Designing a minibinder against cytochrome c

Our target is cytochrome c from Gammaproteobacteria.

Target sequence: MILCKYSTRTVLLLALTALPTWLMAEENNVQETSKESNGTSEELVLRSIMRELDENMREVVGAISREGWGQVAEIAPLIADHPEPPFTEKTRILRFLGADSARFVGHDRQVNEVAMEMGEKARQEDGEAVIEAFSRMQKHCLACHQEFKEGFRAHFYAE

Starting binder sequence: NEVTLEEIAQLLRYLRDNADELSLQEAINLRVAQLYVPSRNPEIRGAVRELLSRPYRDAREFARAAIEIFKRRFPGVRV

Co-folded model of the target and the binder:
Amino acid sequence: MILCKYSTRTVLLLALTALPTWLMAEENNVQETSKESNGTSEELVLRSIMRELDENMREVVGAISREGWGQVAEIAPLIADHPEPPFTEKTRILRFLGADSARFVGHDRQVNEVAMEMGEKARQEDGEAVIEAFSRMQKHCLACHQEFKEGFRAHFYAE
Amino acid sequence: NEVTLEEIAQLLRYLRDNADELSLQEAINLRVAQLYVPSRNPEIRGAVRELLSRPYRDAREFARAAIEIFKRRFPGVRV
């Protein structure tokens, strides 16, 4: 549970998240958490990074609806320059992915580049271009999740 | 996020210290994914291309070449 890199304004607690529902589910209750001690898999920092990215993506949707292009421009660098996992975790992930690791990293790099483009278009107040960039980011998120998420959960979380 | 000299050094030390446990292909995959793909720096990408232009028999030979090439091209790297 993944400077200002993590200084995501958790402003929109309004976002009802399905995630907590099934992940945390983990659940709430405080550490109830720690669900199964058995696997001894510590939660990867990547999971908290993805949670913060999800929050930032939701904030962008809200900002677009309000035509808050300045807010989009403020959120974009948080997405583009999101933290990376520590070296040892990153290495474990990439060794597990093997030959597919370049595609995994490539999706992340595309998200970073498109997020910077979105911020630039937001500064120009070009809402259609902001929406187009947001869509491309979502496609890279989806592609990565479709390719890797199930195997990742099975390997790192015994799910 | 551009690849830093410390990240390069960490990867070289990892490769050196784990060469007996890595296959050659695993070592190559790590270099490509951790340096080549994420970097916009032509000197880093060029160093990876130079490394990959040679044949290697195993990860140990690959690790030695990686250290040689990257220390030469990036004098601030400490391995």

Every structure and every change in binding here comes from a computer model assessing predicted interfaces, and none is measured.

We begin with the starting design as the baseline and make two edits, Leu11 to Val and Gln34 to Asn. The binder's Leu11 rests against the target's Phe87, while Gln34 hydrogen-bonds to the target's Thr91 and touches Leu94. Against the baseline, this variant likely loses on binding, and by a lot. The model cannot place it reliably. Both new side chains are shorter and may fall short of their partners, though either could be responsible.

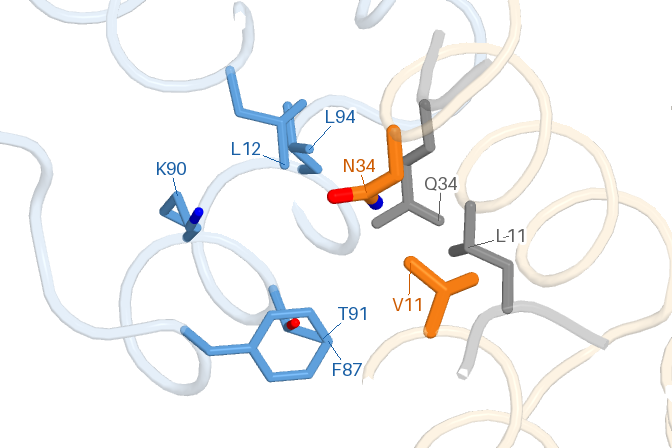
Leu11 to Val and Gln34 to Asn near the target's Phe87, Lys90, Thr91 and Leu94, with old side chains gray, new ones orange and target residues blue. Throughout, dashed lines are the polar contacts of just the one model drawn; some don't hold up in repeat predictions, and the text doesn't count them.

Next is Leu5 to Glu, at a position in the binder's first helix with no lasting target contact. The change seems to do nothing to predicted binding. The glutamate finds no partner either, and we keep the baseline.

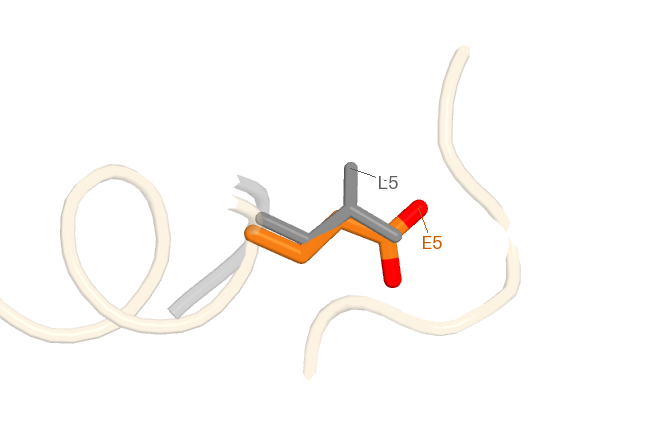
Leu5 to Glu, with no target residue close enough to draw.

Now take Asn29 to Tyr, in the second helix, where the asparagine lies against Gly98 in a target loop. For this edit, predicted binding is much lower. No dependable pose emerges. Packing against glycine means approaching the backbone closely, and a long, rigid tyrosine may not fit there.

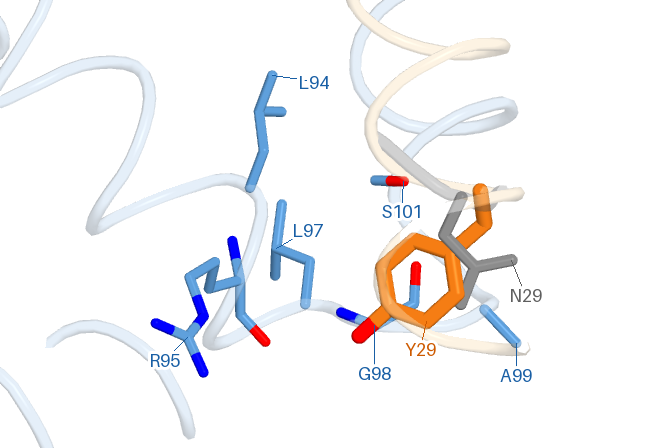
Asn29 to Tyr, laid onto the earlier pose, near the target's Leu94, Arg95, Gly98 and Ala99.

We return to the binder's Gln34, the partner of the target's Thr91 and Leu94, and try Gln34 to Trp. On the prediction, I'd call this a winner for binding the target. The tryptophan lies against the target's Phe87, Lys90, Thr91 and Leu94, although the binder's Leu30 loses touch with Leu94. Its broad ring probably covers more of this helix's nonpolar surface than glutamine can. This variant becomes the baseline.

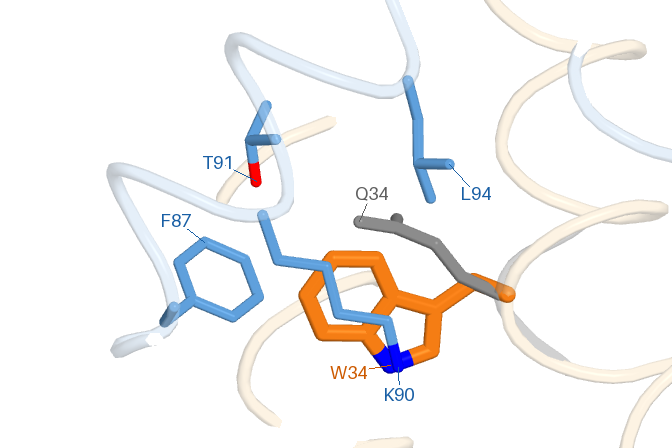
Gln34 to Trp beside the target's Phe87, Lys90, Thr91 and Leu94.

Then come Glu7 to Met and Asn29 to Lys together. Glu7 has no regular partner in this baseline, and Asn29 still meets the target's Gly98. At a glance, the pair seems to hurt predicted binding badly. The model finds no convincing arrangement. A long, charged lysine may suit the loop backbone poorly, but we cannot separate its effect from the methionine's.

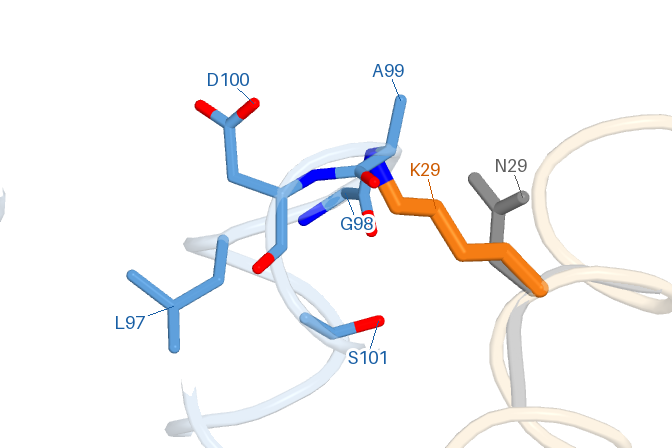
Asn29 to Lys, laid onto the earlier pose, near the target's Gly98, Ala99, Asp100 and Ser101.

Leu22 to Ile and Leu30 to Tyr alter two binder leucines that both lean on the target's Arg95. Against the baseline, this variant likely loses heavily on binding. Its placement becomes uncertain. Leucine can nestle along the carbon portion of an arginine, and either earlier branching or a bulky ring might spoil that fit.

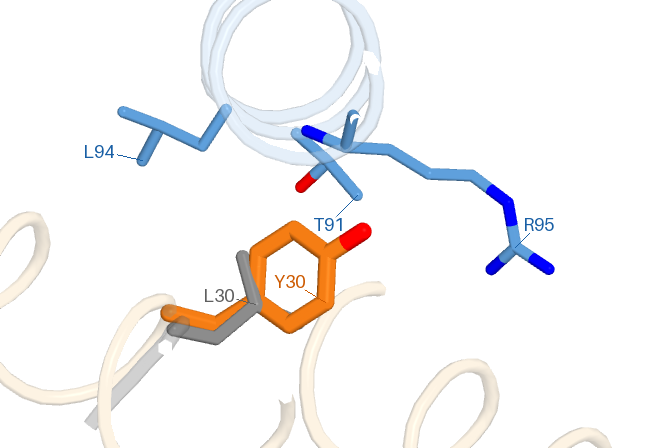
Leu30 to Tyr beside the target's Thr91, Leu94 and Arg95.

Another pair is Leu11 to Met and Leu22 to Ala, where the leucines touch the target's Phe87 and Arg95, respectively. The change seems to hurt greatly in the model. Again there is no trustworthy pose. Methionine is more flexible and alanine much smaller, so leucine's shape may matter, though neither position is tested alone.

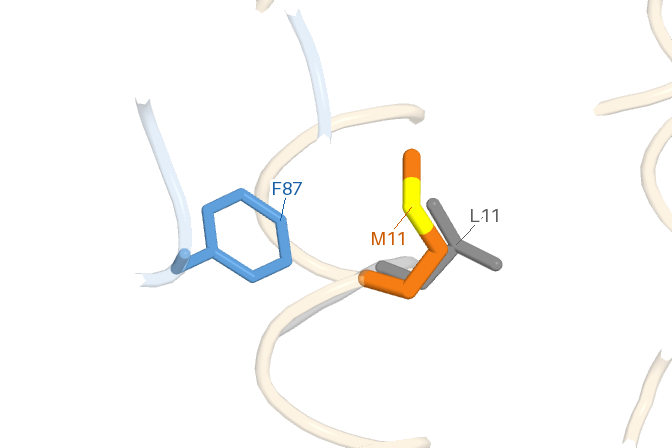
Leu11 to Met, laid onto the earlier pose, beside the target's Phe87.

Glu2 to Asp shortens an acidic side chain near the binder's amino terminus that has no steady hold on the target. For this edit, computed binding is lower. The aspartate has no partner either, and the binder's Leu30 actually regains the target's Leu94. The contacts don't explain this loss, and the baseline stays.

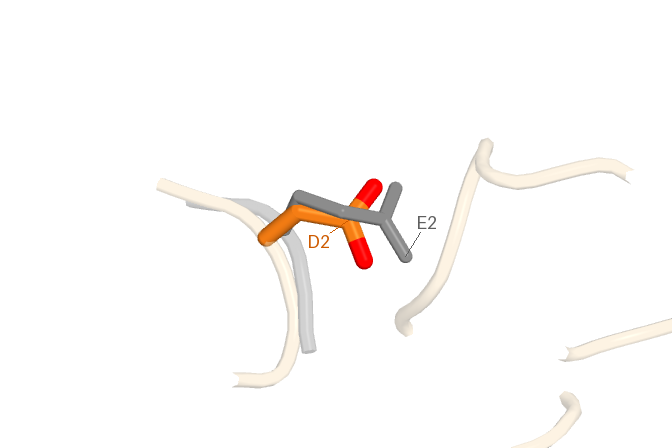
Glu2 to Asp, with no target residue within drawing range.

Now consider Pro38 to Gly, in the loop after the second helix, where the proline sits against the target's Val105. I'd call this a big loser for predicted binding. The complex has no well-supported pose. Glycine gives up both a nonpolar ring and proline's restraint on the backbone, and either loss could unsettle the loop.

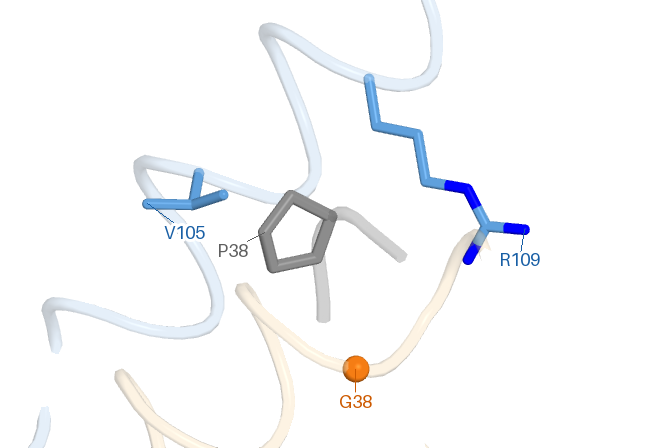
Pro38 to Gly, laid onto the earlier pose, near the target's Val105 and Arg109.

Arg64 to Glu reverses a charge in the binder's fourth helix, at a position with no persistent target contact. This one seems to help predicted binding a great deal. The glutamate makes no contact itself, but the binder's Leu30 recovers the target's Leu94, and Trp34 gains a hydrogen bond to the target's Thr91. Perhaps a more negative binder suits a patch bearing Lys90, Arg95 and Arg109, or perhaps its helices settle differently. Whatever the route, we carry Glu64 forward with Trp34.

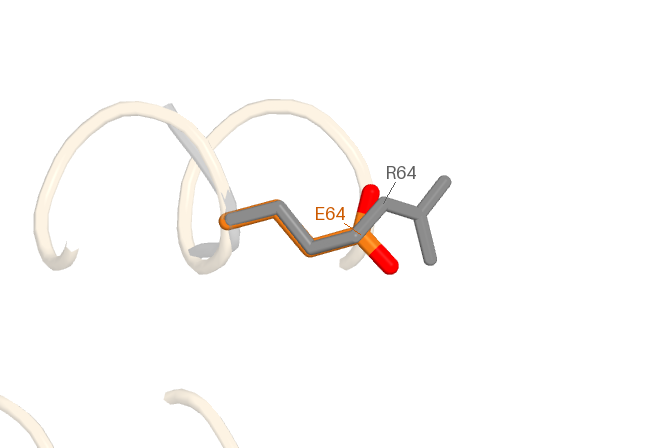
Arg64 to Glu, with no target residue near enough to show.

Back in the first helix, we try Tyr14 to Glu. The tyrosine touches the target's Phe87, Thr91 and Arg95, and also hydrogen-bonds to that arginine. Against the baseline, the variant likely loses on binding by a wide margin. The model cannot settle on a pose. Glutamate could in principle pair with arginine, but it probably cannot replace the ring's packing.

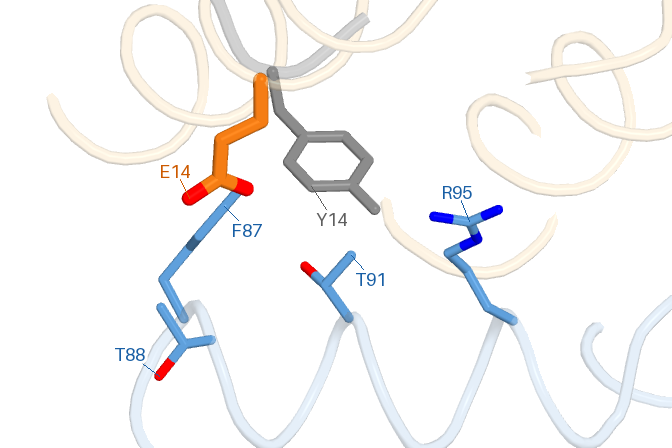
Tyr14 to Glu, laid onto the earlier pose, near the target's Phe87, Thr88, Thr91 and Arg95.

Pro38 to Gly comes up again, now with Glu64 present, removing the same ring from beside the target's Val105. The change seems to hurt predicted binding severely. Once more the placement is unreliable, which suggests that the improved baseline still depends on this proline.

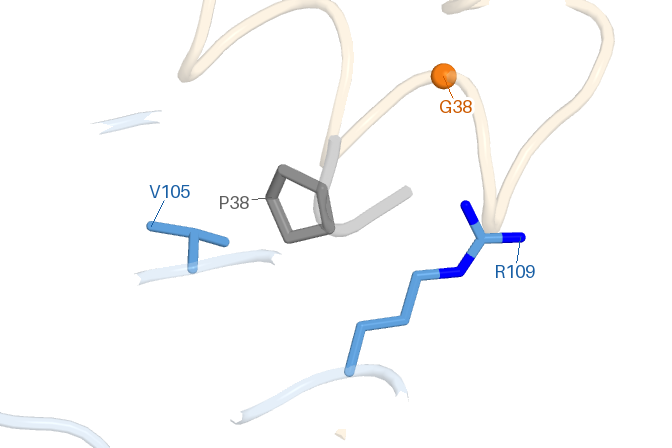
Pro38 to Gly, overlaid on the earlier pose, beside the target's Val105 and Arg109.

Trp34 to Asp replaces the ring that covers the target's Phe87, Lys90 and Leu94 and hydrogen-bonds to Thr91. For this edit, expected binding is far lower. No credible pose remains. Even with Lys90 nearby, a short, charged side chain is probably a poor match for so much nonpolar surface.

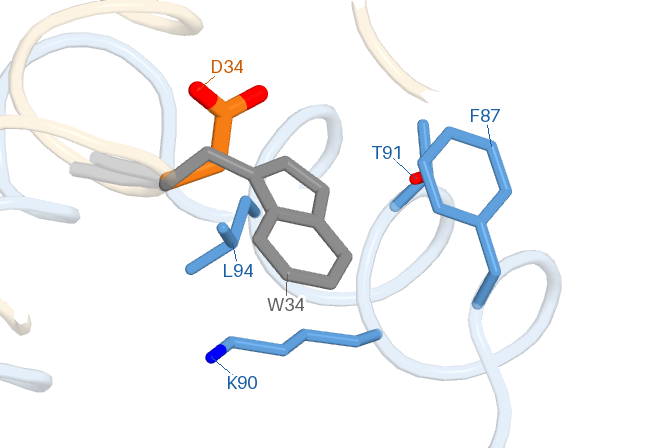
Trp34 to Asp, laid onto the earlier pose, near the target's Phe87, Lys90, Thr91 and Leu94.

With Pro38 to Tyr, a larger side chain takes over the position facing the target's Val105. Going by the model, I'd call it a heavy loser for binding. The binder again lacks a clear placement. Since small glycine and large tyrosine both fare poorly, proline's particular shape or backbone constraint is probably what counts.

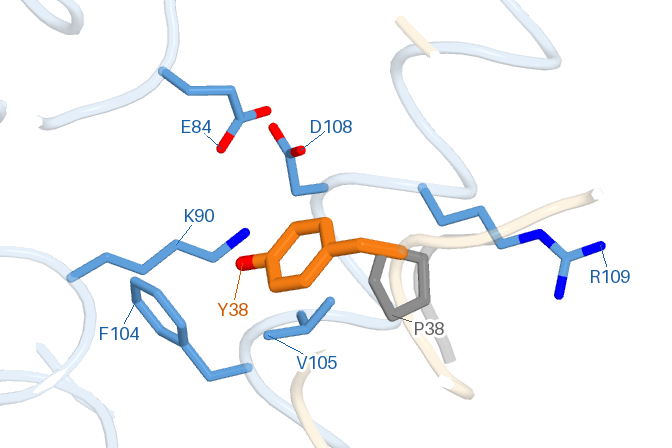
Pro38 to Tyr, laid onto the earlier pose, near the target's Phe104, Val105, Asp108 and Arg109.

Next we combine Asn29 to His with Arg31 to Ile. The asparagine touches the target's Gly98, while the arginine has no consistent partner. Together, the edits seem to help predicted binding. His29 lies against the target's Gly98 and Ala99 and hydrogen-bonds to the Ala99 backbone. Ile31 makes no steady contact, and the backbone of the binder's Pro38 gains a hydrogen bond to the target's Arg109. A compact polar ring may fit this loop where tyrosine does not, but the credit belongs to the pair, and both edits join the baseline.

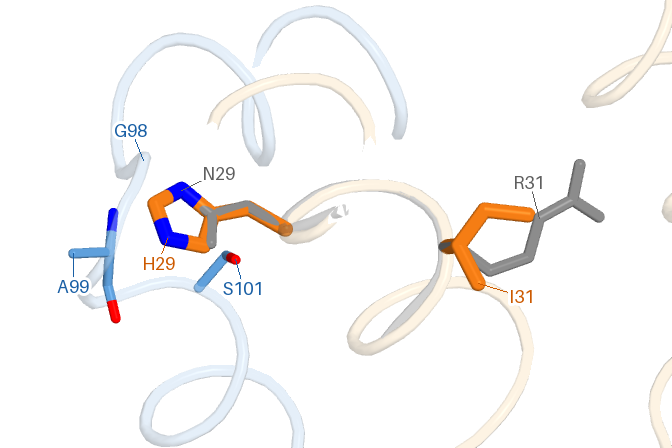
Asn29 to His and Arg31 to Ile, with the target's Gly98, Ala99 and Ser101.

Ala33 to Val enlarges a small binder residue tucked against the target's Leu94 and Ser101. Against the baseline, it likely loses a great deal of binding. Valine keeps those partners, but its neighbours shift. The binder's His29 trades its bond to the target's Ala99 backbone for one to Gly98, Leu30 leaves Leu94, and Pro38 loses its bond to Arg109. Meanwhile, the binder's Glu26 forms a salt bridge with the target's Arg95, and Arg40 touches Glu113, evidently without compensating. The extra bulk probably nudges the helix out of its seat.

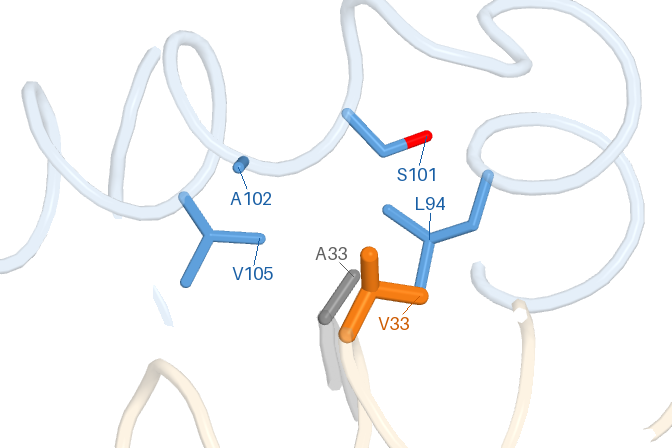
Ala33 to Val beside the target's Leu94, Ser101, Ala102 and Val105.

Now Ala33 to Val is paired with Trp34 to Phe, altering the contacts with the target's Leu94 and Ser101 and with Phe87, Lys90 and Thr91. The change seems to hurt sharply in the prediction. This time no pose is convincing. Phenylalanine cannot hydrogen-bond to Thr91 as tryptophan does, but valine is already costly alone, so phenylalanine's share is unclear.

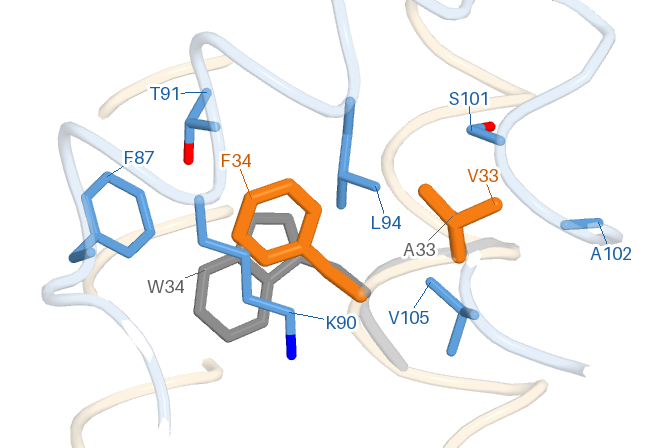
Ala33 to Val and Trp34 to Phe, laid onto the earlier pose, near the target's Phe87, Thr91, Leu94 and Ser101.

Asp17 to Asn removes a charge from a first-helix position with no stable target contact. For this edit, predicted binding is about steady. The asparagine stays unpartnered, and although the binder's Arg40 picks up a salt bridge with the target's Glu113, that brings no evident benefit. We keep the baseline.

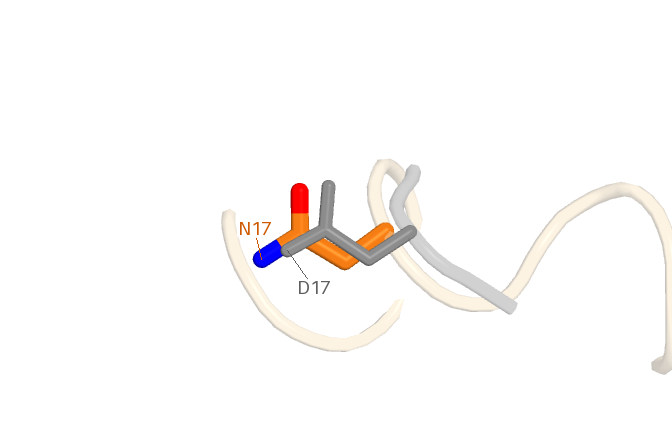
Asp17 to Asn, with no target residue close enough to appear.

Lys71 to Arg preserves the charge at a fourth-helix position that likewise has no regular partner. I'd call it neutral for predicted binding. Arg71 stays out of contact. The binder's Glu26 and Arg40 form salt bridges with the target's Arg95 and Glu113, while Pro38 loses its bond to Arg109. These shifts may offset one another or simply matter little, and the baseline stands.

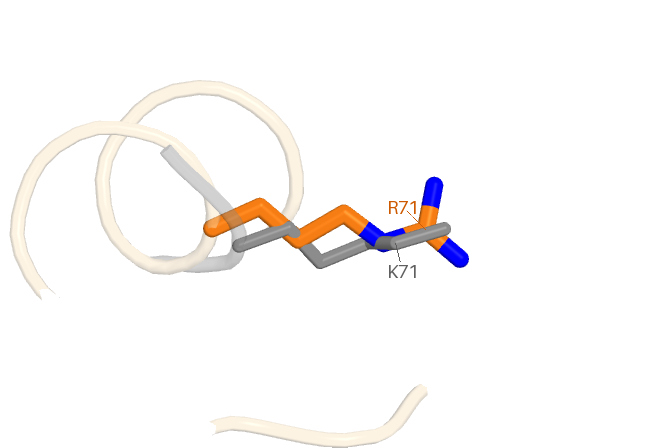
Lys71 to Arg, with no target residue nearby to draw.

The best design overall therefore carries Asn29 to His, Arg31 to Ile, Gln34 to Trp and Arg64 to Glu. It is predicted to bind far better than the start, and the model is confident in its interface.

Final binder sequence: NEVTLEEIAQLLRYLRDNADELSLQEAIHLIVAWLYVPSRNPEIRGAVRELLSRPYRDAREFAEAAIEIFKRRFPGVRV

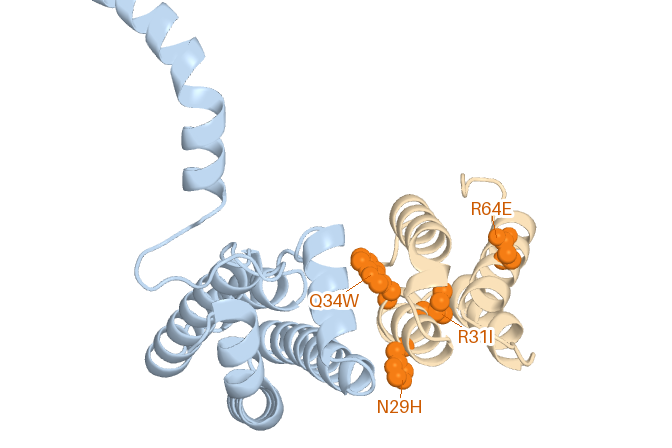
The whole final complex, with the target pale blue, the binder pale orange and side chains that differ from the start as orange spheres.

So what does this target want? The predictions favor broad, close packing along its helix from Phe87 to Arg95. On the binder, that means a large ring able to hydrogen-bond at Trp34, another aromatic at Tyr14, and probably the leucines at 11, 22 and 30, although those are only changed in paired edits. They favor a small Ala33 against the target's Leu94 and Ser101, and a compact polar residue such as His29, here accompanied by Ile31, against the Gly98 loop. The binder's Val37 and Pro38 cover the target's Val105 and offer their backbone to Arg109, with proline preferred over both replacements tried. Away from the contacts, the model favors glutamate at 64 and at 2, for reasons that remain uncertain.

The predictions argue against replacing the central aromatics with acids, adding bulk at 33, putting long side chains at 29, or giving up Pro38. Extra salt bridges at the edge never coincide with a predicted gain here, so the fit of the central side chains deserves attention first.